A phenylalanine on a loop of the target, a glutathione transferase from Bursaphelenchus, lies between the second and third helices of a 68-residue minibinder, which press on it together.

Target sequence: MPEYELLYFAAPGRAETIRLMLHYAGIPFKDTRVDFKEWSELKKNKERVPYEVLPVLFVDGVPLAESHAIYRYVAEITGLDGGPDPLERAFISQAHELCRGFADAAFPYIYVMMGFWDDDKDKSYNEVLLPNVEKHFPKILAQLKPSGYFGKAGPTFVDFYWAEIIGQYRQFCPELMAKYPQFEKLRERINSLPQIQEYLKNRPETKTWMRSEKSPSV

Starting binder: MLDVIRAMIETLKEIEEPQAAAFVRQTLDRIENGEDKPDDAQLRQIIMAFFFIIGDMIRDYADRKRQQ

Computed backbone of the complex, before any changes:
């Protein structure tokens, strides 16, 4: 088995899906969490950060960049890619692209809600978030199997990925997310997987609340 | 912990996010002038909230530069 190291900021972000999948499969890896003070120098190190972005997964010291490429590689080595049938793997890849389409289009809403972009929050909700939910969520919902996962019999990498995305949006727009209970149930199923409970118990505490003194339990 | 927030401000300027940099600067200023008095746990939560988004902003910047 190769030696794995995952390099990311000391945050969940794009790395959390990868961490959860590796823990789910019981695959040992070095979980390198970079203090942000180190980023200015680290990004110059092309052997560690070949494209000035994180995450990077090292496989026997060989860097693999791009979070979505890493998701697919890790899905293959963990058995979370949809199984041995090529067509079923292709349907899981299709579900991934549909989820990614929402996440990429709607993420500017998060920037506004976090205060990082100075724009009207109601305008961003009505012009960015809501149209993208209405456009994308029915297509994504149609990908769920009777199992409640995107996979026929169990979780796939897309289930871990989508659970993280839903977890992010439920913090900012819980009433809208409540209209899609199947996604909240998916998030709950993933977070209840026995294989990741020790990691979830011991992982560094992270919160995303920026506006409220009362935080929902997540 | 405040040094981490200062590093974030500089990175946000480097990735051409001056509005985000100003927002994070205002947060730092309120802590330093005593208007906000977070304890260590609250400071960690603030820093983690900023981490949550800045990693994706770095990625968005890199994507924009590759398309130019």
């Amino acid at each position: 088995m190769p030696e794995y190291e995952l390099l990311y900021f000391a945050a969940p972000g794009r790395a959390e899906t990868i961490r959860l999948m590796l823990h789910y499969a019981g695959i040992p890896f070095k979980d390198t969490r970079v203090d942000f003070k180190e980023w200015s120098e680290l990004k110059k190190n092309k052997e560690r950060v070949p494209y000035e972005v994180l995450p990077v997964l090292f496989v026997d010291g060989v860097p693999l960049a791009e979070s979505h490429a890493i998701y697919r590689y890790v899905a293959e080595i963990t058995g979370l890619d949809g199984g041995p049938d090529p067509l079923e793997r292709a349907f899981i890849s299709q579900a991934h692209e549909l989820c990614r389409g929402f996440a990429d289009a709607a993420f500017p809403y998060i920037y506004v809600m976090m205060g990082f972009w100075d724009d009207d929050k109601d305008k961003s909700y009505n012009e960015v978030l809501l149209p993208n939910v209405e456009k994308h969520f029915p297509k994504i919902l149609a990908q769920l199997k009777p199992s409640g996962y995107f996979g026929k019999a169990g979780p796939t990498f897309v289930d871990f990925y989508w659970a993280e995305i839903i977890g992010q949006y439920r913090q900012f727009c819980p009433e809208l997310m409540a209209k899609y209970p199947q996604f909240e149930k998916l998030r709950e199923r993933i977070n209840s997987l026995p294989q990741i409970q020790e990691y979830l118990k011991n992982r560094p505490e992270t919160k995303t609340w920026m506006r409220s003194e009362k935080s929902p339990s997540v | 912990m405040l040094d981490v927030i200062r590093a974030m401000i500089e990175t946000l300027k480097e990735i051409e996010e001056p509005q985000a940099a100003a927002f994070v600067r205002q947060t730092l200023d309120r802590i330093e002038n005593g208007e906000d008095k977070p304890d260590d746990a609250q400071l960690r939560q603030i820093i983690m909230a900023f981490f949550f988004i800045i990693g994706d902003m770095i990625r968005d910047y890199a994507d924009r530069k590759r398309q130019q």

That phenylalanine is the target's F116. The binder's third helix also runs past the target's aromatic F9, F36, F107 and Y111 and its charged R14 and E66, while the first helix rests on target F36 and K37. All structures here are modelled, and every effect on binding comes from a calculation rather than an experiment. Each trial makes one or more swaps in the template, the best design so far.

What happens with R59N, where the binder's third-helix arginine forms a salt bridge with target E66 but sits close to target R14? The swap is predicted to boost binding greatly, and the variant becomes the template. The asparagine lies against R14 and hydrogen bonds to the backbone of target L54. Relief from repulsion between positive charges, together with the new bond, probably outweighs the lost salt bridge.

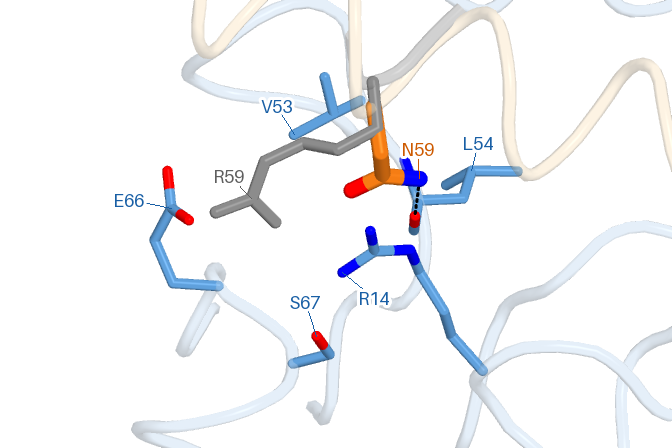
R59N is shown with the old side chain in gray, the new one in orange, and target R14, V53, L54 and E66 in blue. Here and below, any dashes link polar atoms that lie close in one sampled model; only those that persist from model to model count as bonds in the text.

How does E17K fare, reversing the charge of a binder loop glutamate that hydrogen bonds to target W117? The predicted effect is strongly negative. Lysine finds no lasting partner, and nearby binder Q19 and A20 lose their hydrogen bonds to the target backbone. Glutamate can accept a bond from tryptophan as lysine's side chain cannot, and may thereby hold this whole stretch in place.

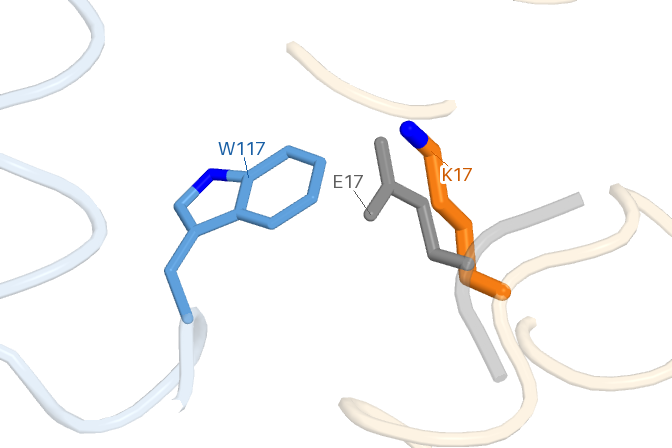
E17K is shown beside target W117.

What about T11Y+P38M, replacing a first-helix threonine that grazes target F36 and W39 and a loop proline that touches target V218? The pair is predicted to be very harmful. No reliable bound arrangement emerges, so contacts cannot say whether the bulky tyrosine, the loss of a rigid proline, or both are responsible.

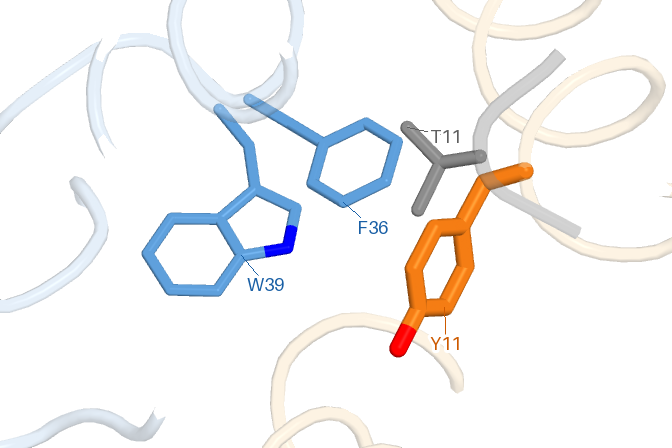
T11Y is shown with target F36 and W39.

What does F23L do, given that this second-helix phenylalanine lies against target G115, F116, W209, S215 and P216? It is predicted to diminish binding sharply. Of those partners, leucine keeps only G115 and F116. Being hydrophobic is apparently not enough here, and a broad, flat ring may fit the surface better.

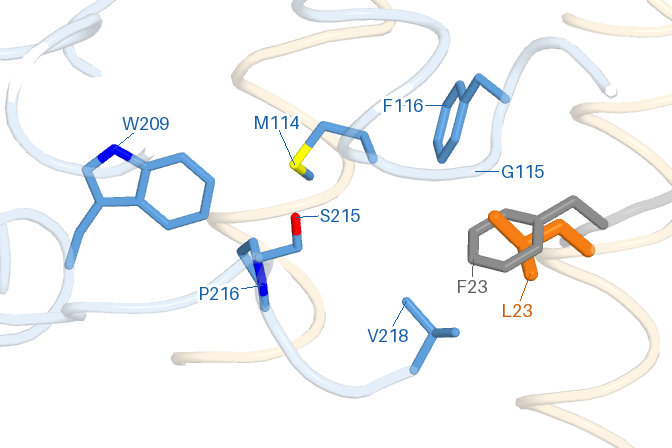
F23L is shown among target G115, F116, W209, S215 and P216.

And A20M+F23Q, which changes that same ring along with a second-helix alanine that touches target F116 and shares a backbone hydrogen bond with it? The predicted effect is heavily negative. The binder cannot be placed with confidence. Methionine may crowd the close approach of the backbones while glutamine gives up aromatic surface, but the trial does not separate them.

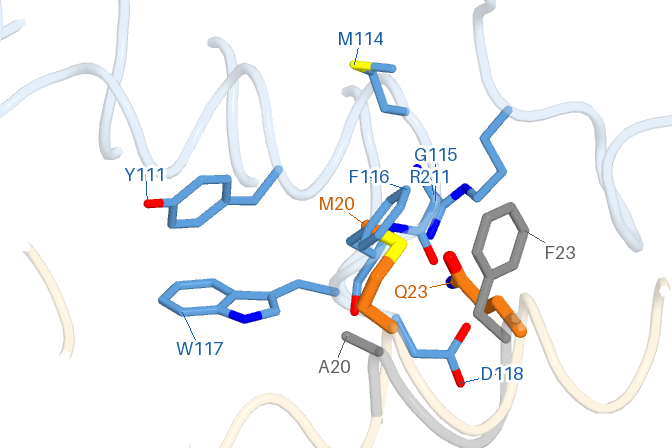
A20M+F23Q is laid onto the earlier design's pose, near target M114, G115, F116 and W117.

What follows from F23I+M48D, altering the ring again and a third-helix methionine that touches target T206? Together they are predicted to diminish binding greatly. The binder shifts, with isoleucine meeting target F116, W117 and D118 and aspartate meeting target W209, while binder E17 and Q19 lose their hydrogen bonds. Either the missing ring or a charge in place of a greasy side chain could drive the movement.

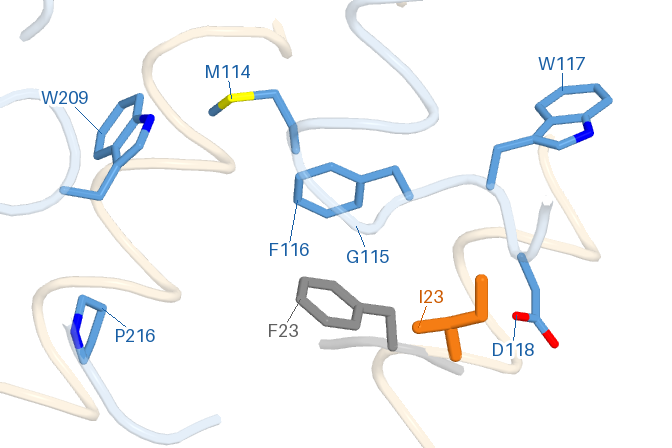
F23I is shown with target F116, W117, D118 and W209.

How about Q26R+A49S, where the second-helix glutamine has no regular partner and the third-helix alanine touches target W209? This pair is predicted to be helpful, and both swaps enter the template. Arginine forms a salt bridge with target D118, and serine stays against W209 while hydrogen bonding to its backbone. Either polar link could explain the gain, as could new packing of binder Q45 and I46 against W209.

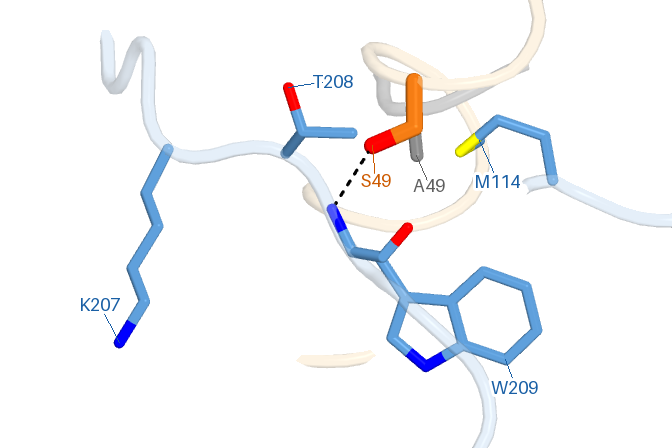
A49S is shown near target K207, T208 and W209.

What comes of S49M+I58D, replacing that serine and a third-helix isoleucine nestled among target F9, F36, W39 and V53? The predicted effect is large and negative, and the model settles on no trustworthy placement. Burying aspartate among hydrophobic groups is generally costly, and methionine lacks serine's hydroxyl, so both are plausible causes.

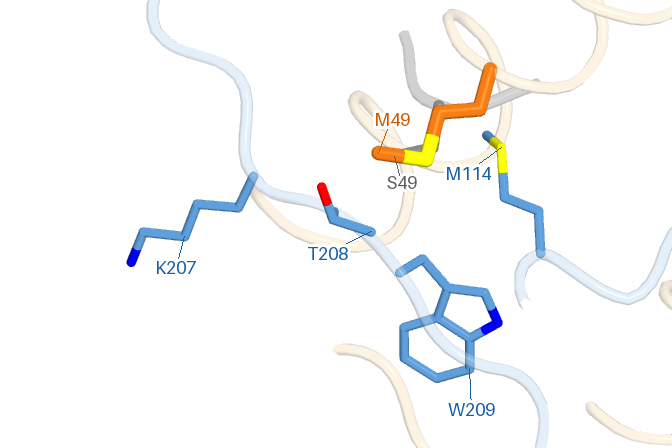
S49M is shown with target M114, T208 and W209.

What does D56Q bring, when the third-helix aspartate has a salt bridge to target R14, a hydrogen bond to target Y111 and contact with target F107? It is predicted to boost binding and is carried forward. Glutamine hydrogen bonds to R14 and lies against both rings, while the neighboring binder M57 gains a backbone hydrogen bond to Y111. A neutral amide may suit these aromatic surroundings better than a charge does.

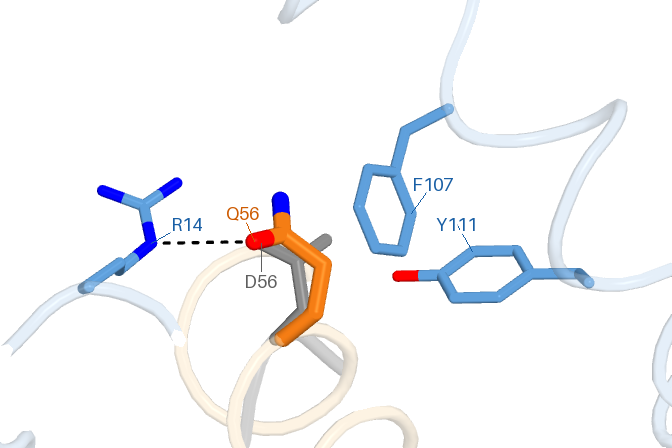
D56Q is shown among target R14, F107 and Y111.

Where does M8W+A20D lead, changing the first-helix methionine on target F36 and the alanine against target F116? The combination is predicted to be severely harmful. With no dependable structure, the reason is conjecture: tryptophan may be too large, or aspartate may sit poorly against the target's ring and backbone.

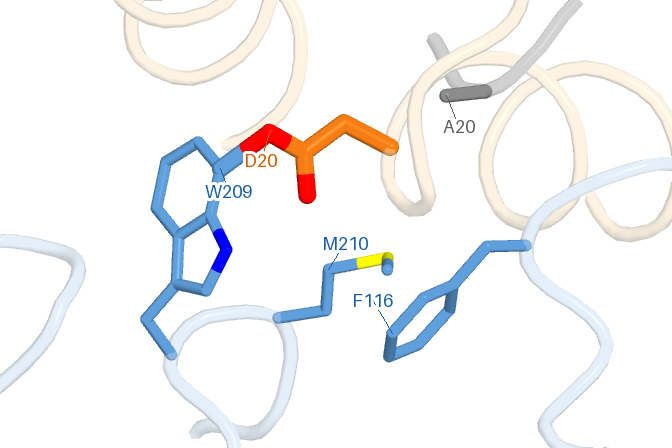
A20D is shown with target F116, W209 and M210.

What of F23Q alone, with the binder's ring now resting on target G115 and F116? It is predicted to diminish binding substantially. Glutamine touches the same residues, although binder contacts with target K207 and R211 disappear elsewhere. Keeping the same neighbors need not preserve an interaction, and as with leucine, the missing aromatic face is a likely cause.

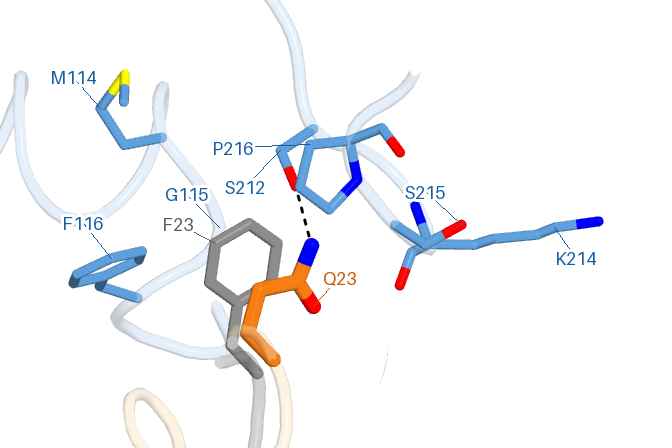
F23Q is shown beside target M114, G115 and F116.

How does A20D+P38L turn out, replacing the alanine at target F116 and the loop proline at target V218? The predicted effect is strongly negative, and the binder's position is left uncertain. Every variant with a larger residue at binder position 20 has fared badly, which suggests limited room, but each carries a second swap that could be to blame.

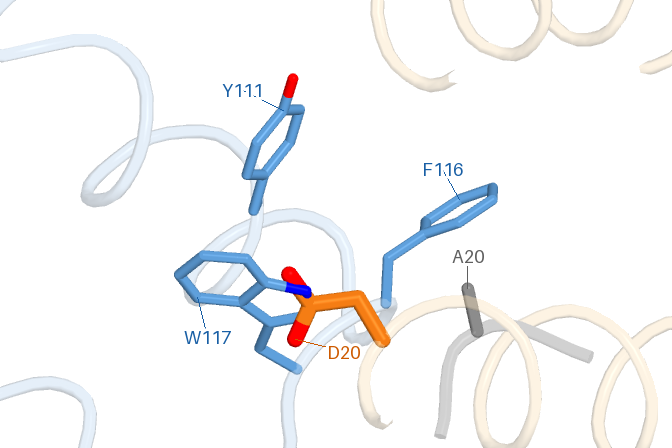
A20D is laid onto the earlier design's pose, with target Y111, F116 and W117.

What happens with N59H, where the asparagine touches target R14 and V53 and bonds to the backbone of target L54? This swap is predicted to be harmful. Histidine lies against R14 and hydrogen bonds to it, but gives up V53 and L54. Neither arginine nor histidine makes that backbone bond, so asparagine's size and geometry seem the better match.

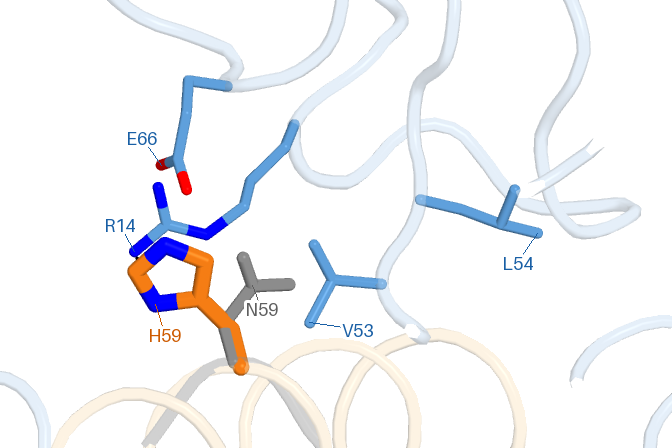
N59H is shown among target R14, V53, L54 and E66.

What about F51A+F52W in the third helix, where the first ring touches target F9, A10, D35 and F36 and the second touches target G13, F107 and Q168? The predicted effect is positive, and the template takes both swaps. Alanine retains only F36, while tryptophan leaves G13, keeps F107 and Q168, and reaches target I110 and F172. The larger ring may fill this hydrophobic region better, but whether the alanine helps or is merely tolerated remains unknown.

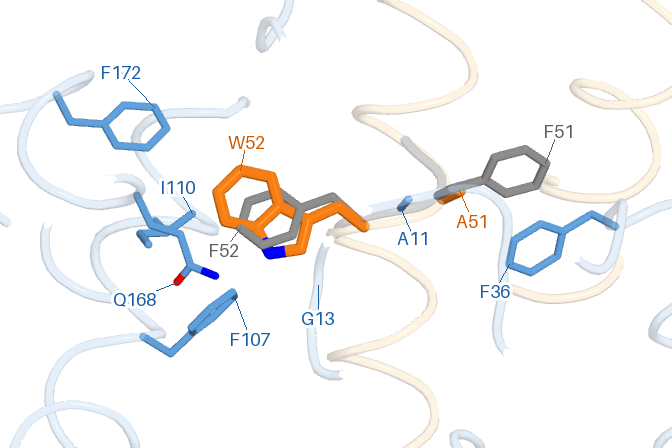
F51A+F52W is shown with target F36, F107, I110, Q168 and F172.

What results from A20G+D36A, trimming the alanine on target F116 and a loop aspartate that just brushes target S217? The pair is predicted to be harmless but brings no gain, so the template stands. Glycine keeps the backbone hydrogen bond to F116 without the packing, and the new alanine touches target V218. That bond may matter more than the methyl group at binder position 20.

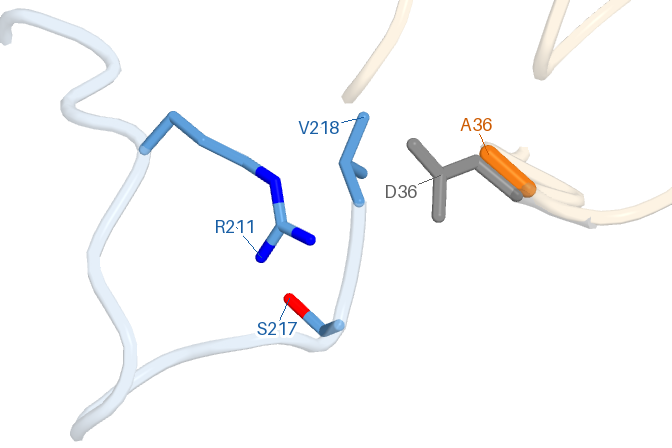
D36A is shown near target R211, S217 and V218.

How does V4I fare, lengthening a first-helix valine that lies against target K37? The predicted effect is neutral, and valine stays. Isoleucine also reaches target D35, but a little more hydrocarbon against charged residues probably offers little.

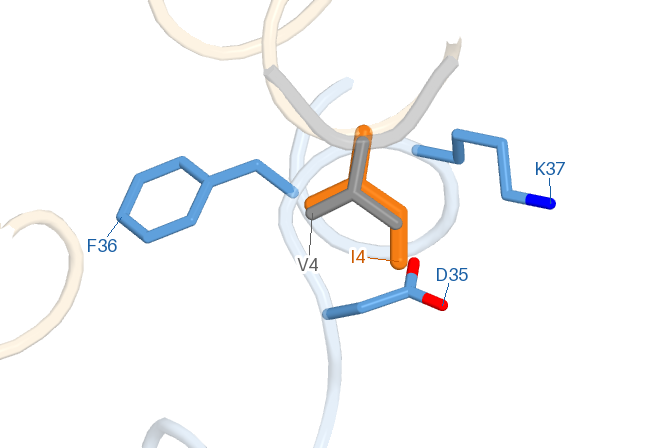
V4I is shown beside target D35, F36 and K37.

What does R30E do, reversing a second-helix arginine that touches the similarly charged target R211? Binding is predicted to be essentially unchanged, and the swap is not kept. Glutamate makes no persistent contact with the target. Lost packing may offset the relief from repulsion, or water may already screen these charges.

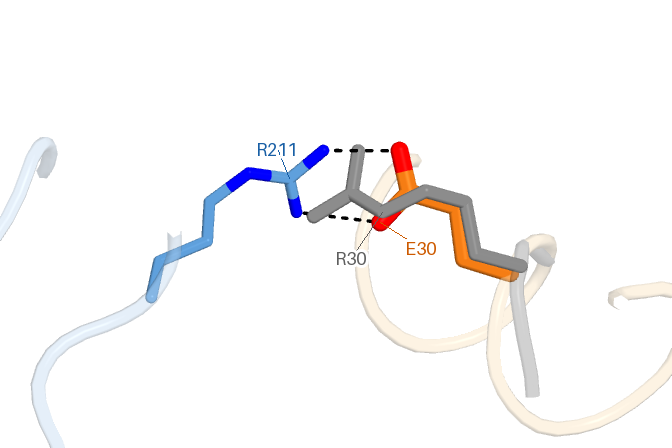
R30E is shown with target R211.

The best design of the series carries Q26R+A49S+F51A+F52W+D56Q+R59N. Its interface is modelled with confidence, and it is predicted to bind far better than the start.

Final binder: MLDVIRAMIETLKEIEEPQAAAFVRRTLDRIENGEDKPDDAQLRQIIMSFAWIIGQMINDYADRKRQQ

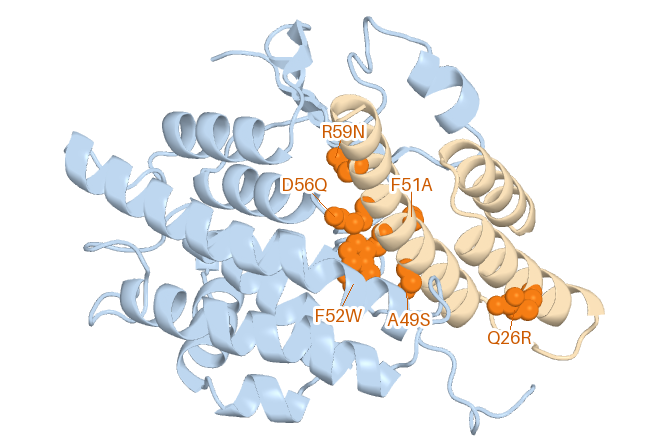
The whole final complex is shown with the target in pale blue, the binder in pale orange, and side chains that differ from the start as orange spheres.

So what does this target want from a binder? The predictions favor a third helix with a hydrophobic face, setting binder I53, I54 and M57 around target F116 and binder I58 against target F9, F36 and W39. They favor tryptophan at binder position 52, reaching target I110 and F172, at least when paired with alanine at 51. Beside target R14 they prefer neutral amides, glutamine at binder 56 and asparagine at 59, each supported by a single swap. Binder S49, bonded to the backbone of target W209, is favored together with binder R26, although the arginine's salt bridge is absent from the final model.

Along the target's F116 loop, the predictions favor a hydrogen bond acceptor at binder position 17, phenylalanine at 23, and probably a small residue at 20. Binder positions 4 and 30 tolerate the swaps tried. The choices to avoid are lysine at 17, a nonaromatic residue at 23, and arginine or histidine at 59. Less certainly, since these swaps come only in pairs, the predictions also argue against aspartate at binder 20, 48 or 58, where the favored design has nonpolar side chains.